Redesigning a minibinder against a LuxR family regulatory protein

The target is a regulatory LuxR family protein from Bacteria, and the sequence shown may be one domain of it. Proteins of this family typically bind DNA and control transcription.

Target sequence: MRTIPRGPQAATRAHPAGLTSRQADVLDLLAEGLTNAEIAERLVVSVRTVDHHVSTILGNLGVPSRRHASRLARTLASA

The binder is a minibinder of 86 residues, and the work begins from this design.

Starting binder sequence: MSETEKLAELFADIFLEILKKNPNLSPKEFERVFAKIALSKLSDEKDKRIARKMAKYGAQNRKNLYKIKNPKKLFELFKEFIEDVQ

Here is the predicted structure of the unmutated complex.
């Protein structure tokens, strides 16, 4: 039950596909060309955790592949 | 032009036409209209299966894709999508 918001309520990092803030961070790193191992190092989490984030991101975006997710993110960033 | 490129061009044209006329379609309405138009123009069963997948992708991402507005960029995205799902 959220009686008092903690931190940003206005979804300051809301991604168009409804990604969480962490998922948006992972997507940005994918778009930079980082591997899951490199993302894990950057975020200080296990590769398995990154694997789960990537899988969820692909589902939430409705894209067929990691490659396509990365291209879509890069194209939107430059729009 | 390759068969994949012809299909990508068709899908991009359909996508832009739908949203130009009806920019606020719901995802469900967009999917239905896109599929109807694309299937009416295709005879190959593989292409029809790809078109149904494109309809779902386009519906889910329609607002983001429409912000791009550049037909060439949309063509390249759709070409890659087709390559990935066929």
């Amino acid at each position: 039950m959220r009686t008092i918001p903690r931190g940003p309520q206005a979804a300051t990092r809301a991604h168009p596909a409804g990604l969480t803030s962490r998922q948006a961070d992972v997507l940005d790193l994918l778009a930079e060309g980082l591997t899951n191992a490199e993302i894990a190092e950057r975020l200080v989490v296990s590769v398995r955790t990154v694997d789960h984030h990537v899988s969820t991101i692909l589902g939430n975006l409705g894209v067929p592949s990691r490659r396509h997710a990365s291209r879509l993110a890069r194209t939107l960033a430059s729009a | 032009m390759s068969e994949t490129e012809k299909l990508a061009e068709l899908f991009a044209d359909i996508f832009l036409e739908i949203l130009k006329k009806n920019p606020n379609l719901s995802p469900k309405e967009f999917e239905r209209v896109f599929a109807k138009i694309a299937l009416s123009k295709l005879s190959d069963e593989k292409d029809k299966r790809i078109a149904r997948k494109m309809a779902k992708y386009g519906a889910q991402n329609r607002k983001n894709l429409y912000k791009i507005k550049n037909p060439k960029k949309l063509f390249e995205l759709f070409k890659e999508f087709i390559e990935d799902v066929q």

Every pose and ranking below is a structure prediction model's reading of the interface, not a laboratory measurement.

The site on the target combines helix and loop. Its helical residues include Asn60, Leu61, Arg67, His68, Arg71, Leu72, Thr75, Leu76 and Ser78, while Pro16, Val63, Pro64 and Ser65 lie in loops. It therefore offers greasy patches beside a strongly basic strip formed by Arg67 and Arg71.

The starting binder meets this surface with its third and fourth helices and the loop between them. On helix 3, Tyr57 packs against target Val63 and His68 and hydrogen-bonds to His68, while the side chains of Gln60 and Asn61 hydrogen-bond to the target backbone at Asn60 and Leu61. Asn64, also on helix 3, and Ile68, in the loop, reach the patch around target Leu76. On helix 4, Lys73 and Leu77 lie along the target helix that carries Thr75, Glu80, Glu83 and Asp84 face the arginines, and Phe81 and Val85 rest on Pro64. Each mutant below is made from the current lead, which at first is this starting design.

The first mutant carries N64E. Asn64 of the binder, on helix 3, touches target Pro16 and Leu76. The mutant ranks about level with the current lead, which stays in place. Glu64 rests on the same target residues, while elsewhere the binder's Ile68 loses Thr75, Leu77 loses His68, and Glu80 loses its hydrogen bond to His68. One polar side chain has replaced another, which may be why little changes overall.

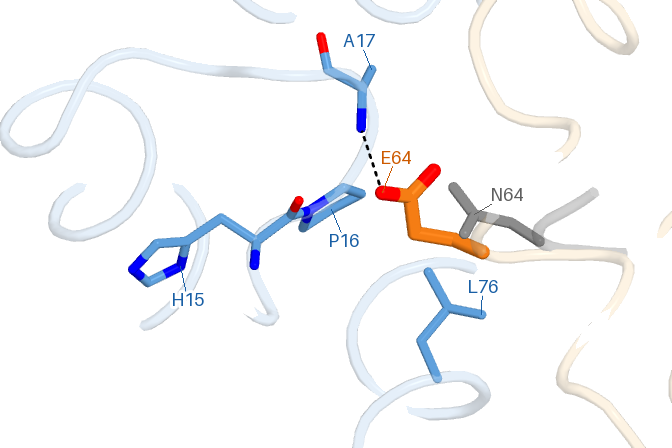
Close-up of N64E, with the old side chain in gray, the new one in orange and target residues His15, Pro16, Ala17 and Leu76 in blue. The close-ups each come from a single predicted structure, whose polar contacts are dashed; only those that persist from model to model count as bonds in the text.

The next replacement is I68L, in the loop between binder helices 3 and 4. Ile68 packs against target Thr75 and Leu76. The mutant is expected to enhance affinity, and it becomes the current lead. Leu68 keeps the same neighbors, and binder Tyr57 now also touches target Gly62. Against that, Leu77 loses His68, Glu80 loses its hydrogen bond to His68, and Glu83 loses its salt bridge with Arg67. Leucine is as greasy as isoleucine but differently branched, so a better fit is possible, though the contacts alone do not explain the gain.

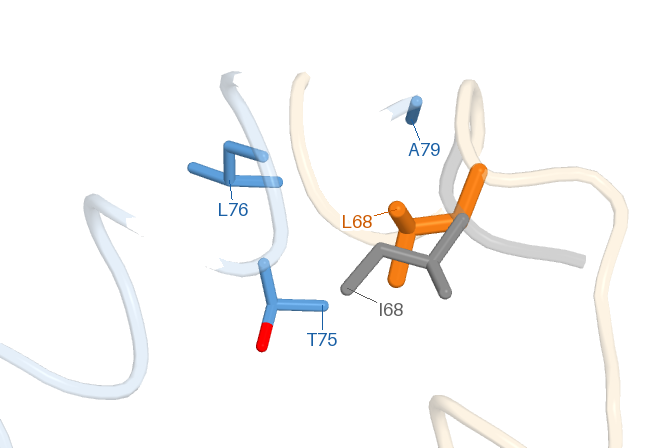
Close-up of I68L beside target residues Thr75, Leu76 and Ala79.

F81Y alters binder helix 4, where Phe81 now packs against both Pro64 and His68 of the target. This mutant is expected to be a weaker binder, so Phe81 is kept. Tyr81 still reaches Pro64 and His68, but binder Tyr57 loses its contact with target Gly62. The added hydroxyl makes the ring more polar, which may suit this partly greasy spot less well.

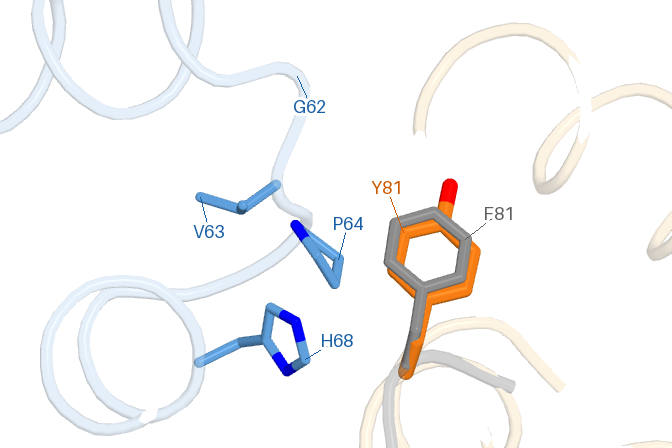
Close-up of F81Y beside target residues Gly62, Val63, Pro64 and His68.

In Y57Q, the replacement falls on binder helix 3. Tyr57 packs against target Gly62, Val63 and His68 and also hydrogen-bonds to His68. The mutant is predicted to destabilize the complex severely, and the current lead is unchanged. The model no longer settles on a reliable placement, so no new contacts can be read. Glutamine is polar but has no aromatic ring, and the loss of that ring is a likely cause.

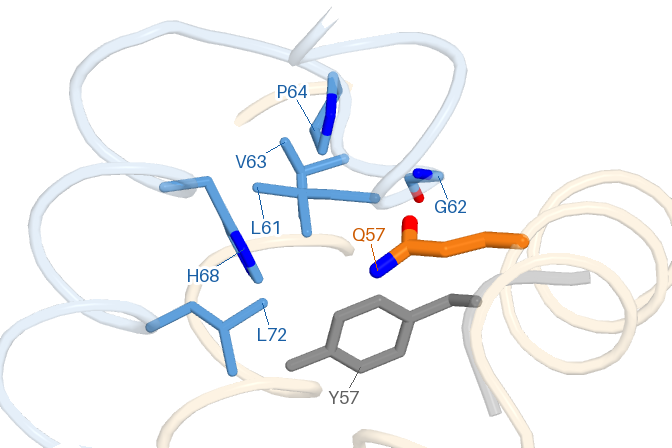
Close-up of Y57Q beside target residues Leu61, Gly62, Val63, Pro64, His68 and Leu72.

L77F/E80R changes two residues of binder helix 4. Leu77 packs against target Arg71, Leu72 and Thr75, and Glu80 touches Arg71 and forms a salt bridge with it. The double mutant ranks far worse than the current lead and is dropped. Its predicted pose is too uncertain to assign contacts to either new side chain. Arg80 would place positive charge near a basic part of the target, a plausible source of repulsion, but the larger Phe77 may also contribute, and the pair cannot be separated.

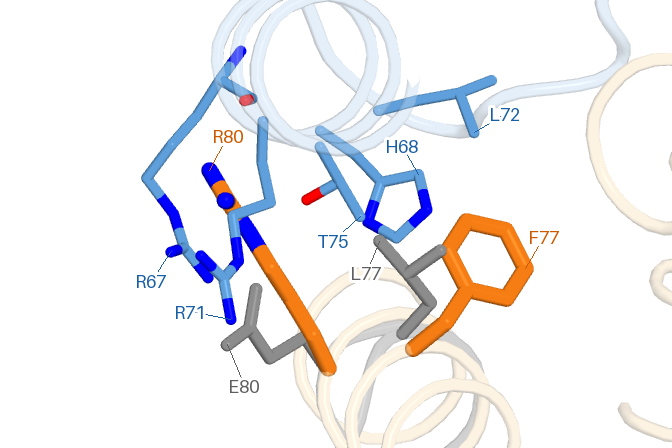
Close-up of L77F/E80R, laid onto the earlier design's pose, beside target residues Arg67, His68, Arg71, Leu72 and Thr75.

Y57A cuts the binder's Tyr57 back to a methyl group. The tyrosine's partners are again target Gly62, Val63 and His68, the last through a hydrogen bond as well as packing. This mutant is expected to be a far weaker binder, and Tyr57 stays. The binder has no dependable predicted position on the target. Alanine offers neither the ring nor the polar group of tyrosine, so the loss probably reflects missing contact at this spot.

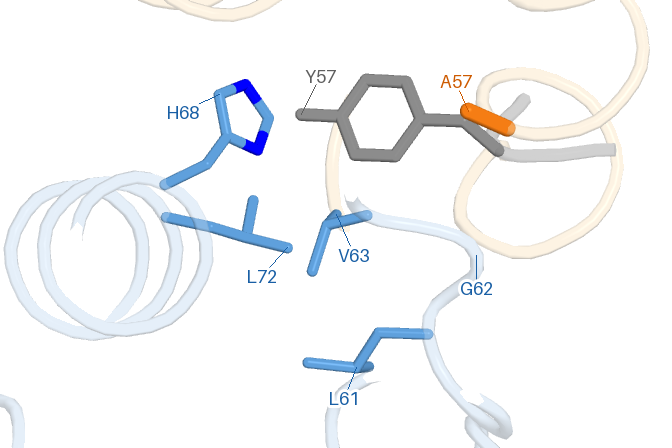
Close-up of Y57A beside target residues Leu61, Gly62, Val63, His68 and Leu72.

E80D shortens an acidic side chain on binder helix 4 while keeping its charge. Glu80 packs against target Arg71 and pairs with it in a salt bridge. The mutant is predicted to stabilize the complex and becomes the current lead, now carrying I68L and E80D. Asp80 forms salt bridges with both Arg67 and Arg71, and it packs against His68 and hydrogen-bonds to it. The shorter acid seems to suit this basic strip better.

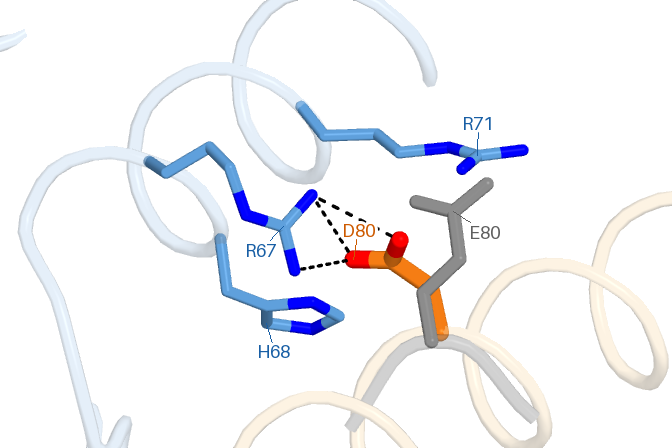
Close-up of E80D beside target residues Arg67, His68 and Arg71.

D84Y/V85I alters the end of binder helix 4. Asp84 packs against target Pro64, hydrogen-bonds to Ser65 and forms a salt bridge with Arg67, while Val85 packs against Pro64. The double mutant is expected to reduce affinity greatly, and the current lead stands. Tyr84 touches Pro64 and Ser65 but has no salt bridge, Ile85 keeps Pro64, and binder Phe81 loses His68. Losing a negative charge beside Arg67 is a reasonable explanation, although the pair does not isolate it.

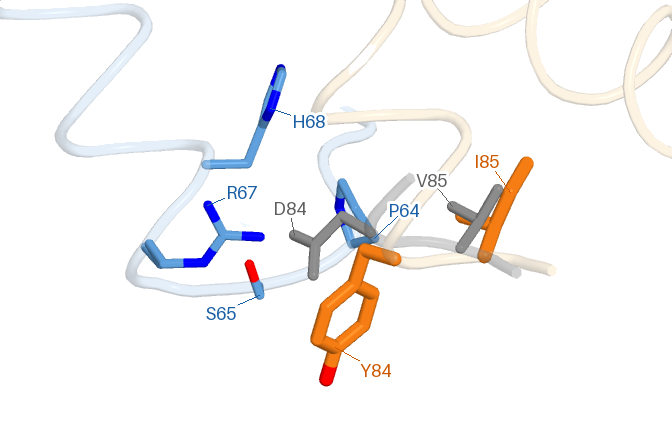
Close-up of D84Y/V85I beside target residues Pro64, Ser65, Arg67 and His68.

N64L/D80E pairs a change on helix 3 with one on helix 4. Asn64 touches target Leu76, and Asp80 engages Arg67, His68 and Arg71 through salt bridges, packing and a hydrogen bond. This mutant ranks far worse, and neither replacement is kept. Yet Leu64 touches Pro16 and Leu76, Glu80 still pairs with both arginines and hydrogen-bonds to His68, and Leu77 gains His68, while Phe81 loses it. These contacts do not explain so large a drop. D80E alone would restore the previous lead, which ranks plainly rather than far behind, so Leu64 may add to the harm.

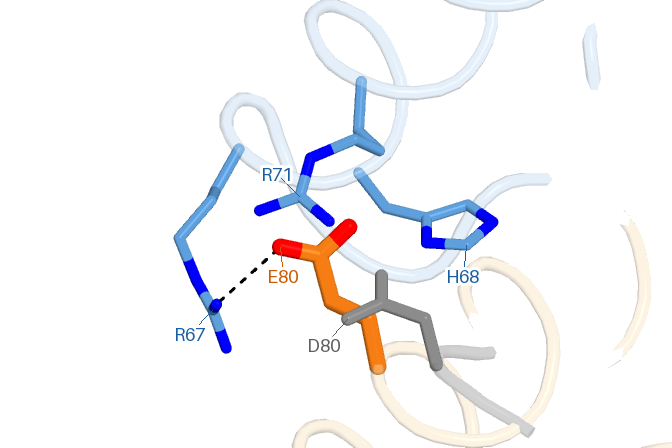
Close-up of D80E beside target residues Arg67, His68 and Arg71.

K73I places a greasy side chain near the start of binder helix 4, where Lys73 packs against target Thr75. The mutant is predicted to destabilize the complex, and Lys73 remains. Ile73 makes only marginal contact with Thr75, and binder Leu68 loses its own contact with that residue. A nonpolar side chain may be a poorer match for the polar threonine.

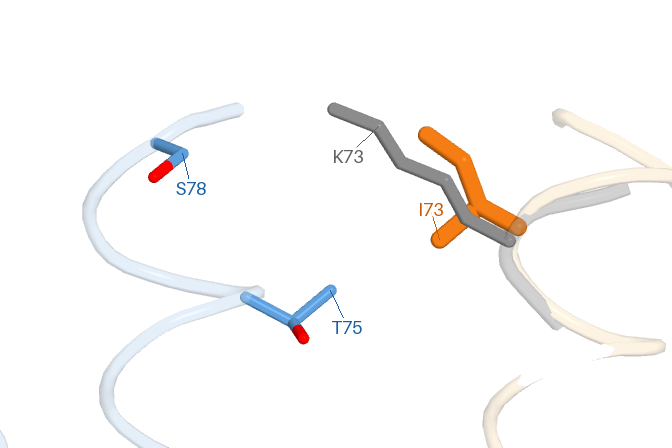
Close-up of K73I beside target residues Thr75 and Ser78.

K56P/N64E changes two positions on binder helix 3. Lys56 has no steady contact with the target, and Asn64 touches Leu76. The double mutant is expected to be a stronger binder and becomes the current lead, which now carries K56P, N64E, I68L and E80D. Pro56 also has no steady target contact, while Glu64 reaches both Pro16 and Leu76. N64E alone made little difference in the starting design, but the background has since changed, so the gain cannot be assigned to either replacement.

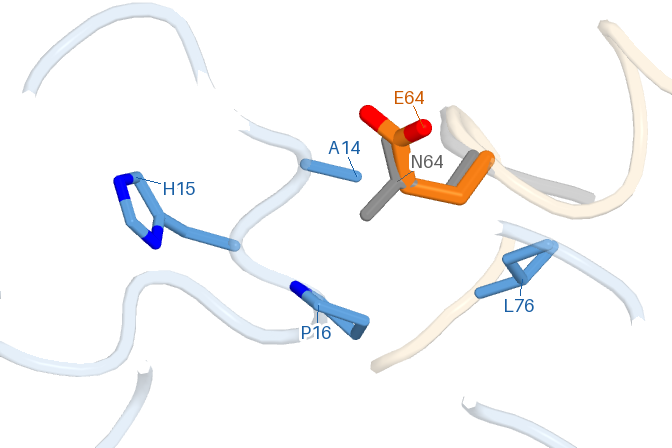
Close-up of N64E beside target residues Ala14, His15, Pro16 and Leu76.

I37E/S43K lies away from the interface. Ile37, on binder helix 2, and Ser43, in a loop, have no steady target contact. The mutant is expected to bind about as well as the current lead, which is retained. Neither Glu37 nor Lys43 gains a lasting contact, so a small effect fits their remoteness from the target.

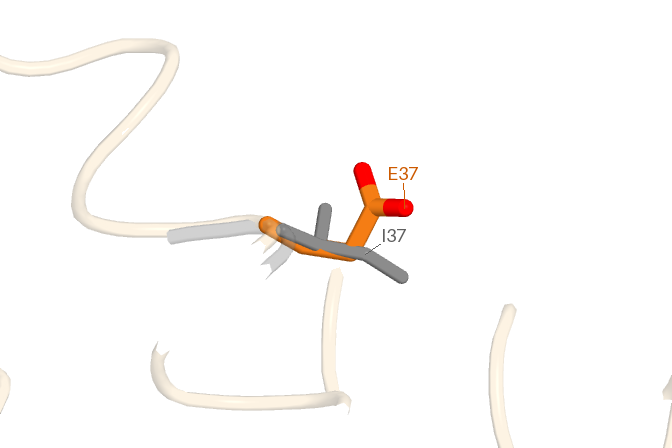
Close-up of I37E, with no target residue close enough to be drawn.

E64Q/K73Q removes a charge at each of two interface positions. Glu64 touches target Pro16 and Leu76, and Lys73 touches Thr75. Predicted affinity is nearly unchanged, and the current lead stays as it is. Gln64 and Gln73 keep the same neighbors as the side chains they replace. Glutamine is uncharged but polar, which suggests that polarity may matter more than charge at these two places.

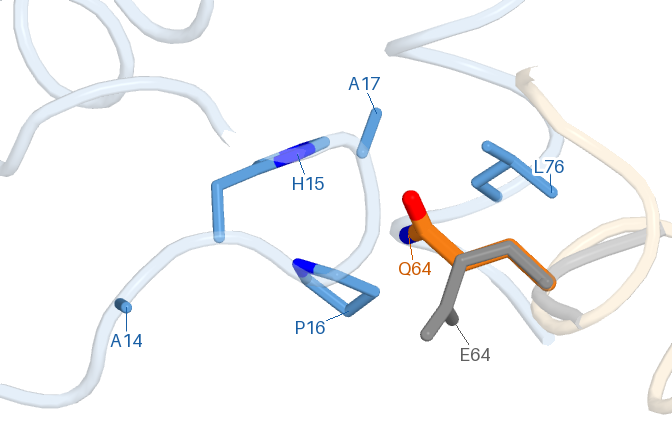
Close-up of E64Q beside target residues Ala14, His15, Pro16, Ala17 and Leu76.

I37E on its own isolates one half of an earlier pair. Ile37, on binder helix 2, has no steady target contact. The mutant ranks level with the current lead and is not carried forward. Glu37 likewise makes no lasting contact, so its distance from the target probably accounts for the small effect.

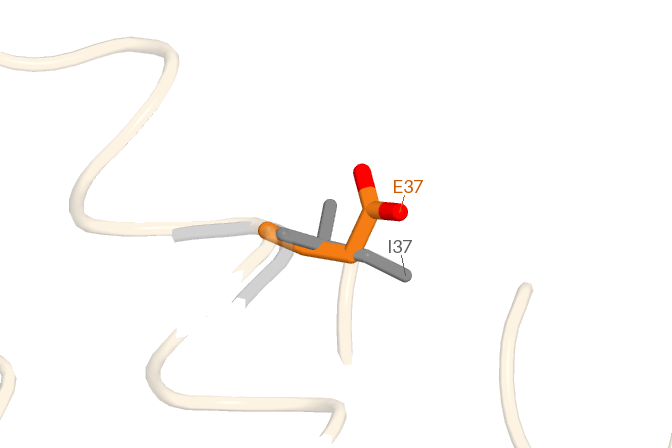
Close-up of I37E, with no target residue close enough to be drawn.

Y57E puts an acid in place of the binder's Tyr57, which packs against target Gly62, Val63 and His68 and hydrogen-bonds to His68. The mutant is predicted to destabilize the complex severely, and the tyrosine is retained. The model finds no trustworthy arrangement from which to read contacts. Glutamate is polar and charged but lacks a ring, so it probably cannot replace tyrosine's aromatic packing.

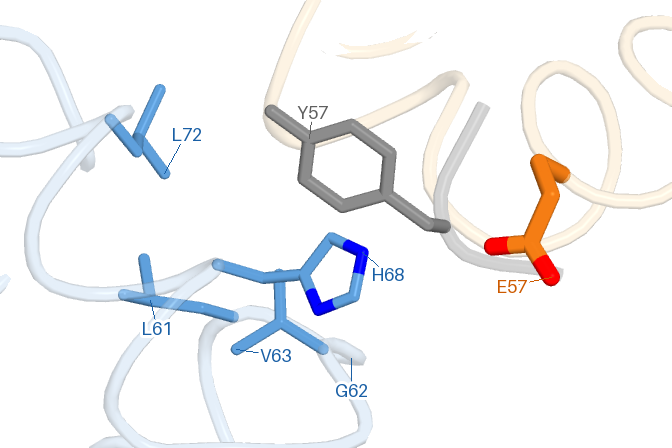
Close-up of Y57E beside target residues Leu61, Gly62, Val63, His68 and Leu72.

Y57W/D80P affects both interface helices. Tyr57 keeps the partners just described, and Asp80 pairs with target Arg67 and Arg71 while packing against His68 and hydrogen-bonding to it. This mutant ranks far worse, leaving the current lead in place. The placement is too uncertain to give contacts for Trp57 or Pro80. Proline cannot supply the negative charge of aspartate, a likely part of the loss, but the effect of tryptophan remains unresolved.

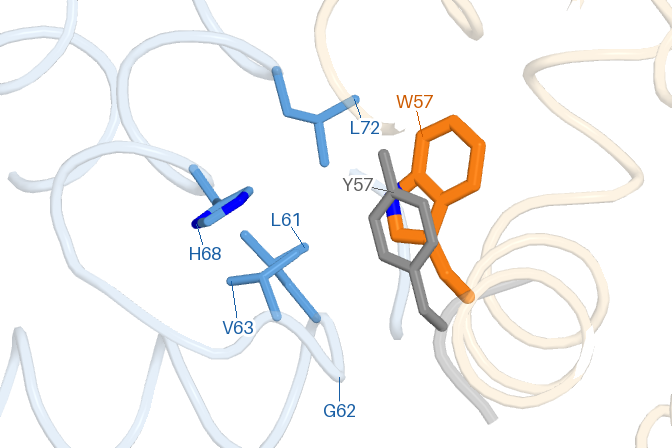
Close-up of Y57W beside target residues Leu61, Gly62, Val63, His68 and Leu72.

L39I exchanges one greasy side chain for another on binder helix 2, where Leu39 has no steady contact with the target. The mutant is expected to have nearly the same affinity, and the current lead does not change. Ile39 also stays clear of the target. The similar size and polarity of the two side chains may explain the small effect.

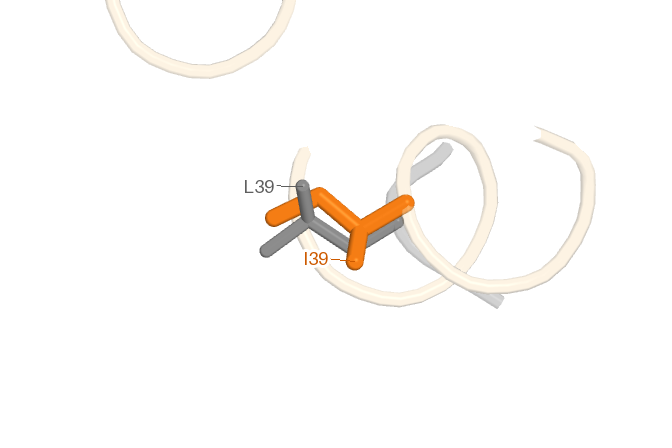
Close-up of L39I, with no target residue close enough to be drawn.

Y57H/N61V alters two contact residues on binder helix 3. Tyr57 packs against target Gly62, Val63 and His68 and hydrogen-bonds to His68, while the Asn61 side chain hydrogen-bonds to the backbone of target Leu61. The mutant is expected to be a far weaker binder and is set aside. No clear pose remains from which to assign new contacts. Valine's side chain cannot form the hydrogen bond that asparagine makes, which may contribute, but the share due to His57 is unknown.

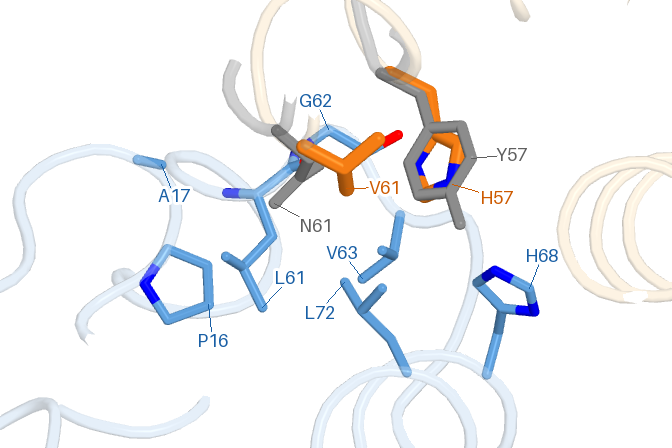
Close-up of Y57H/N61V, laid onto the earlier design's pose, beside target residues Pro16, Ala17, Leu61, Gly62, Val63, His68 and Leu72.

The best design overall is therefore the lead carrying K56P, N64E, I68L and E80D. It is predicted to bind far better than the starting design, and its modelled interface is confident.

Final binder sequence: MSETEKLAELFADIFLEILKKNPNLSPKEFERVFAKIALSKLSDEKDKRIARKMAPYGAQNRKELYKLKNPKKLFELFKDFIEDVQ

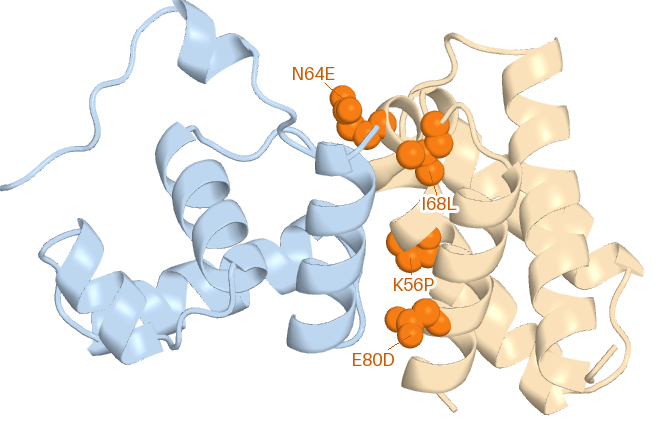
The whole final complex, with the target in pale blue, the binder in pale orange and the side chains that differ from the start as orange spheres.

What this target wants from a binder, as far as the predictions show, is an aromatic anchor, acids facing its arginines and a greasy contact near Leu76. Tyr57 is the clearest anchor. Glutamine, alanine and glutamate each fail there as single replacements, which favors keeping the tyrosine. Tryptophan and histidine were tried only alongside other changes, so their own effects remain open.

On helix 4, the predictions favor aspartate at position 80, where it meets target Arg67, His68 and Arg71. Glutamate is workable but ranks lower, and arginine or proline is best avoided, though each was tested only in a pair. Asp84 also appears worth keeping for its contacts with Ser65 and Arg67, with the same reservation. Phenylalanine is preferred over tyrosine at position 81, beside Pro64 and His68. Leu77 and Val85 supply greasy contact in the final model, but no replacement isolates their importance.

In the loop, leucine is favored over isoleucine at position 68, against Thr75 and Leu76. Position 73 seems to want a polar side chain: isoleucine ranks worse, while glutamine is tolerated in a pair. Position 64 accepts asparagine, glutamate and probably glutamine, whereas leucine is a doubtful choice. Asn61 is a sensible residue to preserve for its hydrogen bond to the target backbone, although its only replacement came with a change at Tyr57.

Away from the interface, the replacements at positions 37 and 39 have little predicted effect. Pro56 belongs to the best design, but its own contribution is unproven. The predictions therefore favor protecting Tyr57 and the acidic face of helix 4 first, then adjusting the greasy and polar contacts around them.